Reading a nanobody interface on a P-II type protein, one substitution at a time

The target is a putative nitrogen regulatory protein P-II from Thermotogae, and the sequence used may be one domain of it. P-II proteins are signalling proteins that help bacteria match their metabolism to the nitrogen available. The binder is a nanobody, a single antibody domain. Residues in both chains are numbered straight along the sequences shown, not by an antibody scheme.

Target: MSDVCAIIAIVERGRAEEIVKAARAAGARGATVSFGRGTSDNEIKKFLHINVESSKEIILILTKRSDLDGIFQAVVDSGKLEEEGKGIAFVLDVPKMVGRL

Starting nanobody: DVQLVESGGGLVQPGGSLRLSCAASGDISRIEEMGWYRQAPGKQRELVATITTSGSTNYADSVKGRFTISRDNAKNTVYLQMNSLRPEDTAVYYCNAFYRVTPTYHRFYWGQGTLVTVSS

Computed backbone of the complex, before any changes:
């Protein structure tokens, strides 16, 4: 069983910097931030014939399982992810990996 | 890889001063910021101070006016001057380097820590 987990957080644009800072303070060894697009059922987009997308930031943090709880809680708190509409975070096992954290 | 070595910790009386040093070595060309974090027993690690390569600083409210972060670019060393020390400053102090691999990928390097004890 791999000792590595991946934390993934999906948040509104502009929120990732604060979350990365909190993860750093909690002992994270690195973070990747990507831009993504949220999709929604939006009748107004259809009427206007334009592509209106909600911008998201996707944060990926690889961590050892022993550090997971502290770093995950820092991500949740700093992103206010227990509040409705702020985003989501979840953890994946990493059964196989090449490279260094 | 980057290696960070802290020094300067010790035992000091309240009101005293200490100066911490953090020497960076290895592949240091992409370090954009260095800083100090501290962790007291039973507490979460917290930011103390940071300094960018351009010299911009940031401080936790609890240390403003008492602590000063500085850097010596020739030695790749960052210092934390701690004045007017209080018992609540007692912690293990960790050096950290913010390393930008790409615009979207960051690595955070940590030292092993140096203990500061403020006690009469």
């Amino acid at each position: 069983m791999s000792d590595v987990c991946a934390i993934i957080a999906i948040v509104e644009r502009g929120r990732a910097e604060e979350i990365v800072k909190a993860a750093r303070a909690a002992g994270a060894r690195g973070a990747t931030v990507s831009f993504g697009r949220g999709t929604s059922d939006n009748e107004i987009k259809k009427f206007l014939h334009i592509n209106v997308e909600s911008s998201k930031e996707i944060i990926l943090i690889l961590t050892k399982r022993s550090d997971l709880d502290g770093i995950f809680q820092a991500v949740v708190d700093s992103g206010k992810l227990e509040e409705e509409g702020k985003g989501i975070a979840f953890v994946l096992d990493v059964p196989k990996m090449v490279g260094r954290l | 890889d980057v290696q960070l070595v802290e020094s300067g910790g010790g035992l000091v009386q309240p009101g005293g001063s200490l100066r911490l040093s953090c020497a960076a070595s290895g592949d240091i060309s992409r370090i954009e910021e260095m800083g100090w974090y501290r962790q007291a027993p039973g507490k979460q690690r917290e930011l103390v101070a940071t300094i960018t390569t351009s010299g911009s600083t940031n401080y936790a409210d609890s240390v403003k006016g008492r602590f000063t972060i500085s850097r010596d670019n020739a030695k790749n060393t960052v210092y934390l001057q701690m004045n007017s020390l209080r018992p609540e400053d007692t912690a293990v102090y960790y050096c950290n380097a913010f390393y930008r691999v790409t615009p979207t990928y960051h690595r955070f390097y940590w030292g092993q820590g140096t203990l500061v004890t403020v006690s009469s």

The nanobody sits on a small, arginine-rich patch. Target V20, R24 and A25 come from helices, G27, A28 and R29 from a loop, G30 to V33 from a strand, and R100 and L101 from the end of the chain. Three positive charges on a surface with several small residues suggest two needs: acidic or polar groups for the arginines, and a flat side chain to cover the rest.

In the starting design, binder E33 in CDR1 made a salt bridge with target R24, and framework D1 made one with target R100. Binder Y37 and N96 both hydrogen-bonded to R24, and F98 packed against it. Further along CDR3, T104, H106 and F108 paired backbone to backbone with target V33, A31 and R29. The F108 ring covered V20, R24, A28, R29, G30 and A31, Y105 lay on A31 and T32, and the R107 side chain hydrogen-bonded to the backbone of L101. Framework W110 packed on G27 and bonded to the backbone of A28.

Everything here, shapes and outcomes alike, was computed by structure prediction; nothing was measured at the bench. Each variant was compared with the current lead, which changed only when a variant ranked better.

The first variant was F98A+R107Q, in CDR3. It ranked far worse than the starting design. F98 had packed on target R24, and R107 had bonded to the backbone of L101. No reliable placement was predicted for the variant, so its new contacts can't be read. Losing the ring and the positive charge together may have cost too much, but the pair doesn't show which mattered. The starting design remained the current lead.

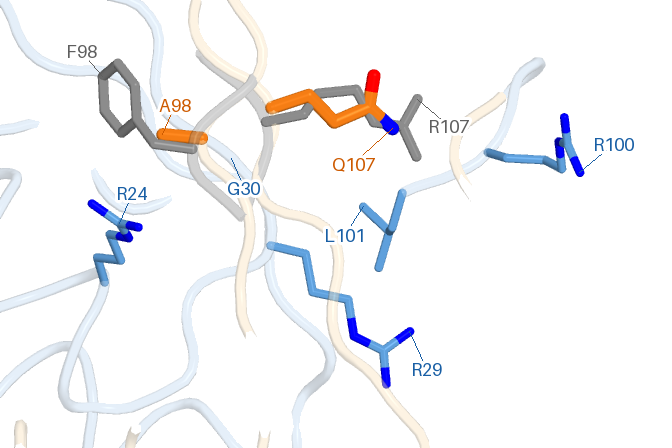
F98A and R107Q, old side chains in gray and new ones in orange, with target R24, R29, G30, R100 and L101 in blue. The close-ups each come from a single predicted structure, whose polar contacts are dashed; a bond that most other predictions lack is treated as absent in the text.

Next came T104Y alone, at a CDR3 position held to target V33 through backbone pairing. Predicted binding was weaker, and the lead stayed as it was. The model gave no trustworthy pose. Tyrosine is much larger than threonine, so crowding is a possible reason, though no contact confirms it.

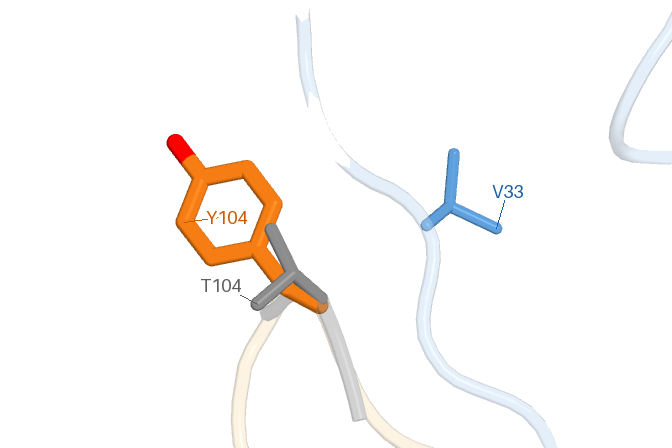
T104Y beside target V33.

The same substitution was then paired with a neighbour, as T104Y+Y105T. This variant was predicted to be tolerated, ranking about level with the lead, which was kept. Y104 still made the backbone pairing with V33. T105 gave up the tyrosine's packing on A31 but touched T32 and hydrogen-bonded to it, a polar exchange that may have offset the lost surface.

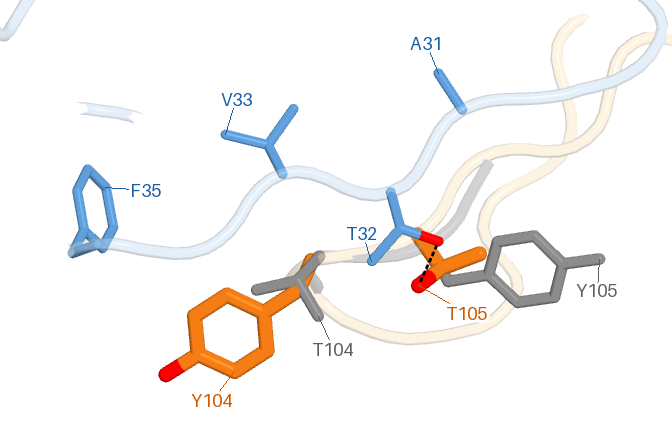
T104Y and Y105T with target A31, T32, V33 and F35.

E33D+F98A joined a CDR1 substitution to the CDR3 one seen earlier. The pair is predicted to be strongly advantageous: it ranked far better and became the current lead. D33 kept the salt bridge with target R24 on a shorter side chain, while A98 left only a slight touch where the phenylalanine had packed. N96 no longer packed on R24 but kept its hydrogen bond, and R107 added one to the backbone of target R100. Perhaps the smaller side chains let the charged contact settle better, but the gain belongs to the pair.

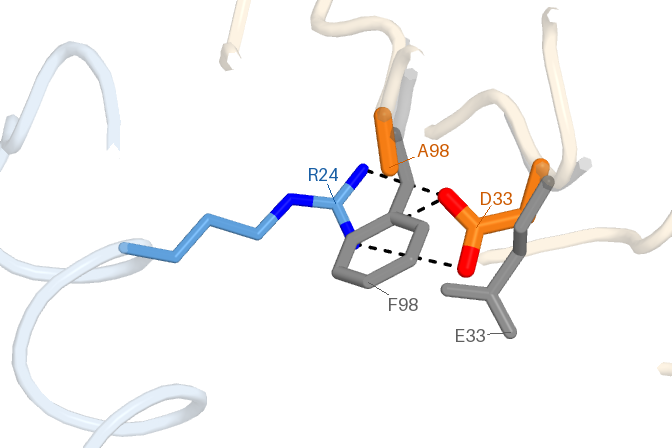
E33D and F98A around target R24.

With A98 now in the lead, A98V was tried. It is expected to hurt badly, and the lead was kept. Alanine had only brushed target R24, and the valine variant had no dependable pose. Valine is bulkier and offers nothing polar to an arginine, which may be why it suited this spot poorly.

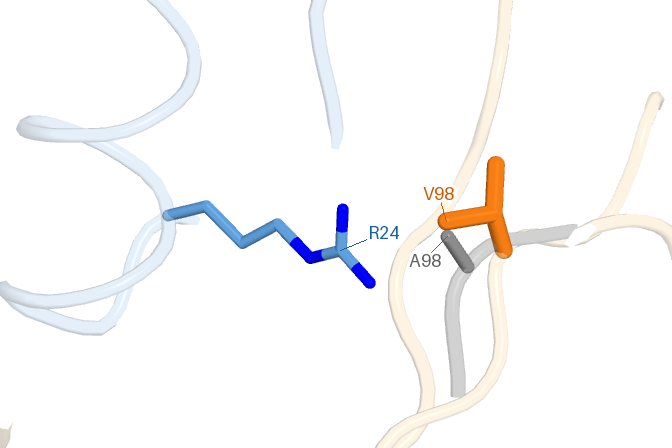
A98V near target R24.

F108Y changed the broadest side chain in the interface by a single hydroxyl. The variant ranked far worse, leaving the lead in place. F108 had packed on target V20, R24, A28, R29 and G30 while its backbone paired with R29; for tyrosine, no placement could be relied on. The added polar group may be poorly accommodated where the phenylalanine ring was covered.

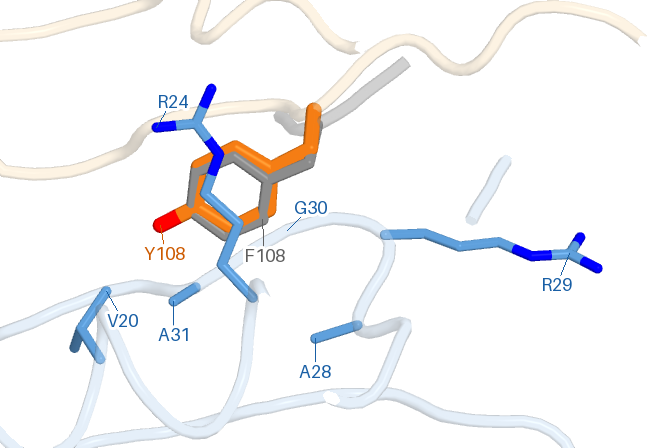
F108Y over target V20, R24, A28, R29, G30 and A31.

F108T took the ring away altogether. This too is predicted to be severely damaging, so F108 stayed. The same broad packing was at stake, and again the predicted pose was too uncertain to read. Threonine is small and partly polar, so it probably can't cover the surface that phenylalanine did.

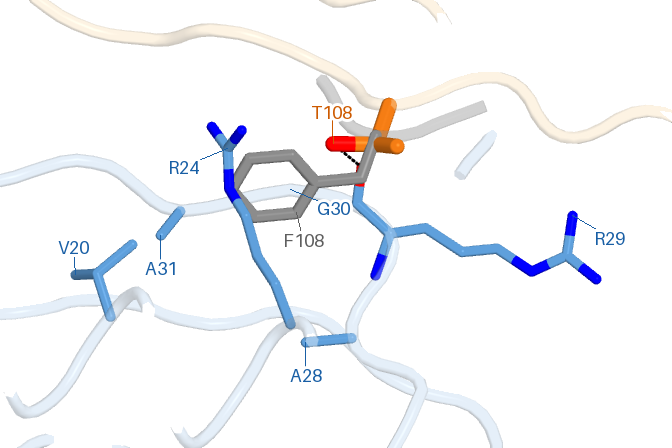
F108T over target V20, R24, A28, R29, G30 and A31.

T104I returned to the position facing target V33. Predicted binding was much weaker, and the lead did not change. Threonine's listed contact there was made by its backbone, which isoleucine also has, but the variant yielded no pose to trust. The contacts don't explain the size of the drop.

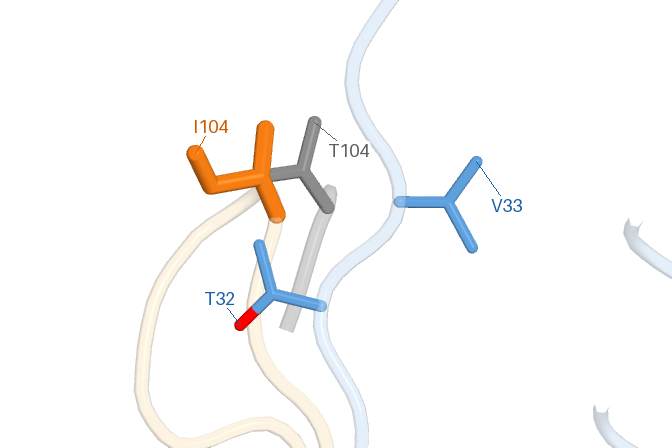
T104I beside target T32 and V33.

D33E+R107P put glutamate back at 33 and proline at 107. The variant ranked far worse, and the lead kept D33 and R107. D33 had bridged to target R24, and the R107 side chain had bonded to the backbones of R100 and L101. Proline can't supply those side-chain hydrogen bonds, a likely part of the loss. With no clear pose and two substitutions, the share due to glutamate stays unknown.

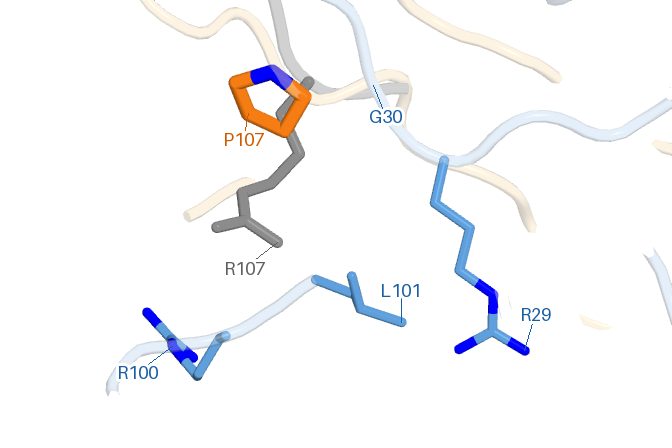
R107P near target R29, G30, R100 and L101.

T104A+R107F is likewise expected to hurt a great deal, and it was not carried forward. Here the contacts could be read. A104 kept the backbone pairing with V33. F107 packed on target R29 and L101, but the arginine's hydrogen bonds to the backbones of R100 and L101 were gone, and F108 no longer packed on A28. Trading polar contacts for greasy ones may have been a poor bargain, though T104A could have contributed.

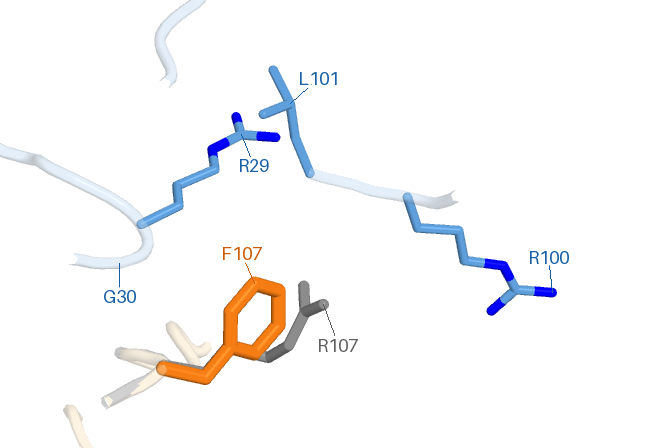
R107F near target R29, G30, R100 and L101.

N96D replaced a neutral amide with an acid next to target R24. On charge alone it looks attractive, yet it ranked far worse, and N96 was retained. Asparagine had hydrogen-bonded to R24; the aspartate variant had no well-defined pose. D33 already supplies a negative charge to that arginine, so a second acid close by may be unwelcome.

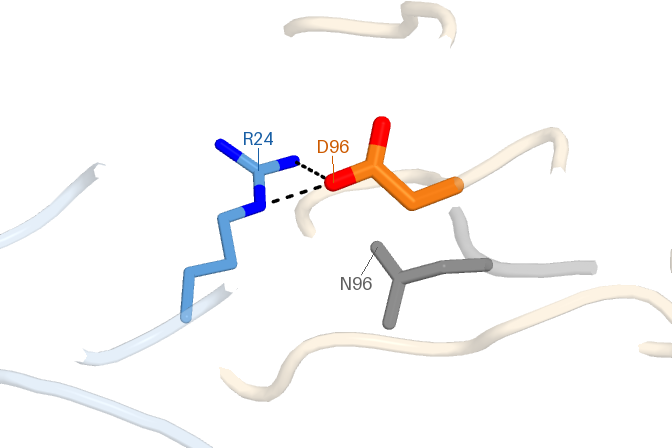
N96D facing target R24.

N96V tested the same place with a nonpolar side chain. It too was predicted to be highly damaging, and the lead stood. Valine's side chain can't replace asparagine's hydrogen bond to target R24, which is a plausible reason, although the pose was again too unsure to show what took its place.

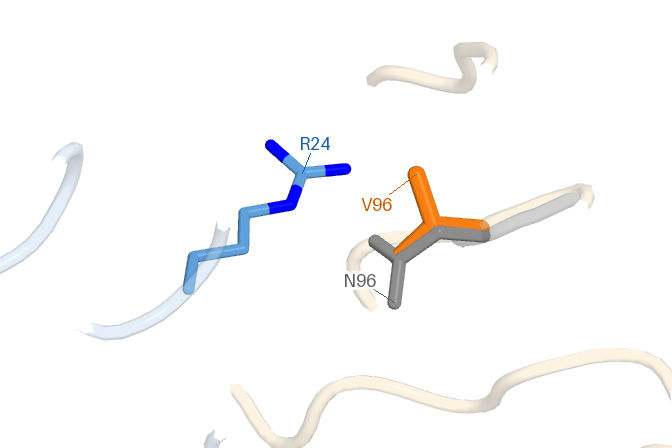
N96V laid onto the earlier design's pose, with target R24.

Y105S+F108D altered two aromatic residues at once. Predicted binding fell a long way, and both aromatics were kept. Y105 had packed on target A31 and T32, and F108 on V20, R24, A28, R29 and G30. No firm pose emerged. Aspartate can't replace the ring's nonpolar cover, and F108 had already tolerated neither tyrosine nor threonine, so it is the likelier source of trouble, but the pair doesn't prove it.

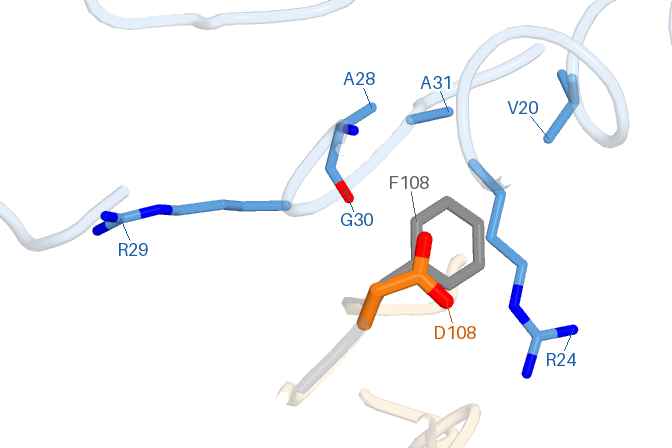
F108D laid onto the earlier design's pose, with target V20, R24, A28, R29, G30 and A31.

H106L changed a residue whose listed contact was a backbone pairing with target A31. The variant ranked better and became the current lead. L106 kept that same pairing, so the contact at this position doesn't account for the gain. A nonpolar side chain may simply suit these surroundings better than histidine.

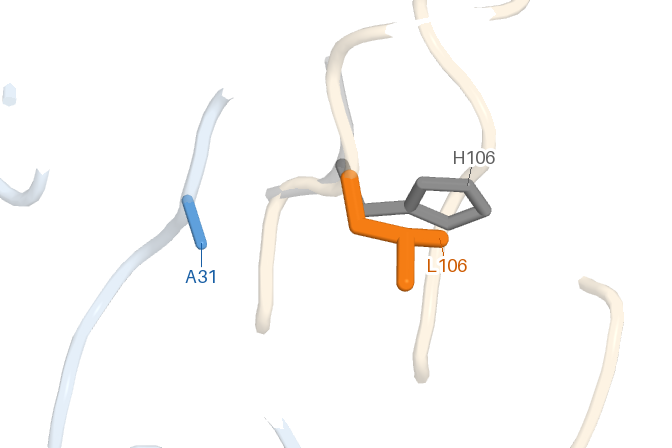
H106L beside target A31.

D33K+Y105N reversed the charge in CDR1 and trimmed an aromatic in CDR3. It ranked far worse than the new lead, which was kept. D33 had bridged to target R24, and Y105 in this lead packed on G30 and A31. The variant's own contacts couldn't be read with confidence. Lysine and arginine are both positive, so repulsion is a reasonable suspicion.

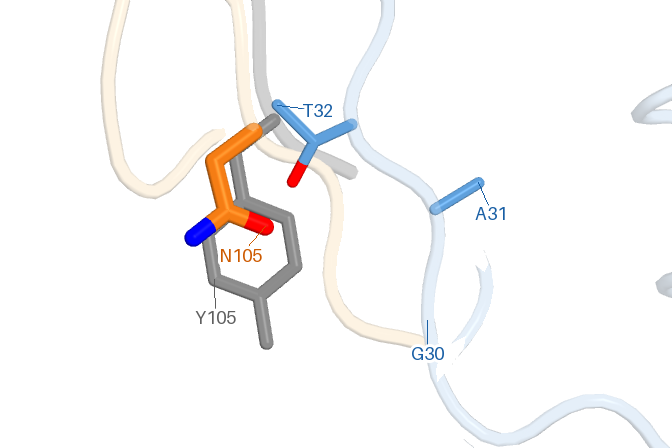
Y105N beside target G30, A31 and T32.

Y105N was then tried by itself. It made almost no predicted difference, and the lead was left alone. Asparagine gave up the packing on G30 and A31 but hydrogen-bonded to target T32, which may have balanced the books. Because this half of the previous pair was tolerated, the earlier drop points towards D33K.

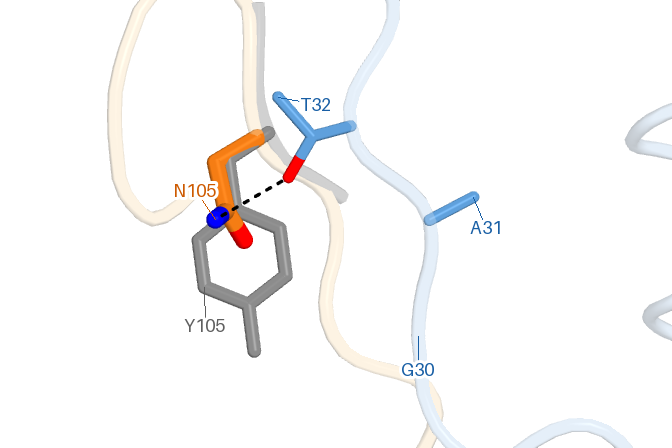
Y105N on its own, with target G30, A31 and T32.

A98E+R107L placed an acid near target R24 and removed a positive charge further along. The pair is predicted to be very damaging, and neither substitution was kept. In this lead, A98 and R107 both made only light contact, R107 with target R29, G30, R100 and L101. There was no reliable pose to interpret. Glutamate's size and charge might have upset the arrangement around R24, but R107L can't be ruled out.

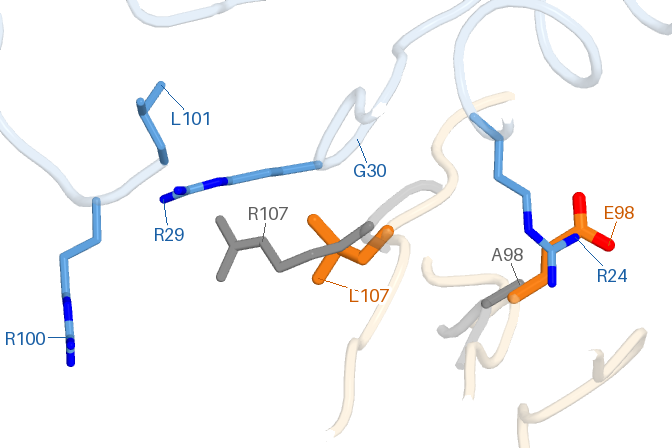
A98E and R107L, with target R24, R29, G30, R100 and L101.

N96D+Y105H brought aspartate back at 96 alongside a new ring at 105. Predicted binding was weaker, so the lead was unchanged. Locally the contacts looked richer: D96 formed a salt bridge with target R24, and H105 packed on G30 and A31 while bonding to T32 and to the backbone of A31. Elsewhere, F108 lost its packing on A28, and W110 lost both its packing on G27 and its bond to the backbone of A28. Those losses may outweigh the new polar contacts; which substitution caused them is unclear.

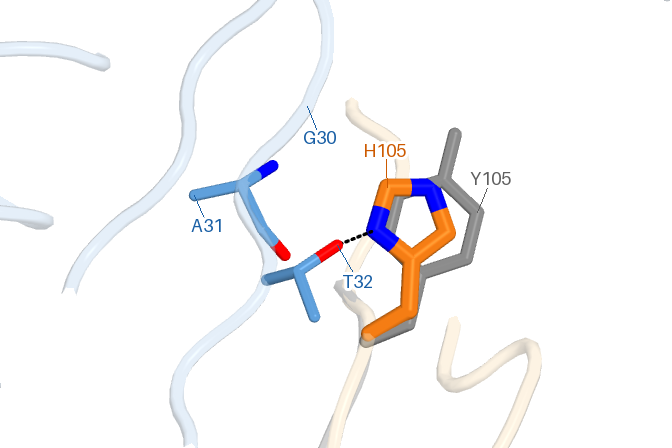
Y105H beside target G30, A31 and T32.

The best design overall was therefore the lead carrying E33D, F98A and H106L, which ranked far better than the starting nanobody, with a confidently predicted interface.

Final nanobody: DVQLVESGGGLVQPGGSLRLSCAASGDISRIEDMGWYRQAPGKQRELVATITTSGSTNYADSVKGRFTISRDNAKNTVYLQMNSLRPEDTAVYYCNAAYRVTPTYLRFYWGQGTLVTVSS

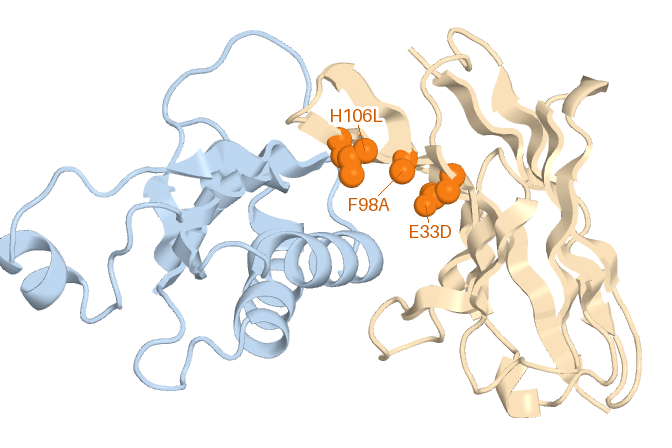
The whole final complex, target in pale blue and binder in pale orange, with the side chains that differ from the start as orange spheres.

What does this target want from a binder? The predictions favor a cluster of polar and acidic groups around target R24. Position 33 should carry a negative charge: aspartate sits in the best design, glutamate served in the starting one, and lysine is the probable culprit in a failed pair. Position 96 favors asparagine, which is neutral and polar. Valine failed there, and aspartate did poorly both alone and in a pair, even when it formed a salt bridge, so more charge is not automatically better. Y37 also bonds to R24, and D1 bridges to R100, but neither was varied.

Position 108 wants phenylalanine. Tyrosine and threonine each ranked far worse alone, and aspartate did so in a pair, so avoid adding polarity or losing the ring. Position 98 favors alanine once D33 is present. Valine was damaging there, and glutamate came out badly in a pair, so keep it small.

Position 105 is more forgiving. Asparagine was tolerated alone and threonine alongside T104Y, each bonding to target T32, so a modest polar side chain can stand in for tyrosine. At 104, threonine is the safest choice: tyrosine and isoleucine ranked worse alone, though tyrosine was tolerated with Y105T. At 106, leucine is favored over histidine, for reasons the contacts don't reveal. At 107, keep arginine for now. Glutamine, proline, phenylalanine and leucine all appeared in variants that ranked far worse, but always with a partner, so that advice is cautious.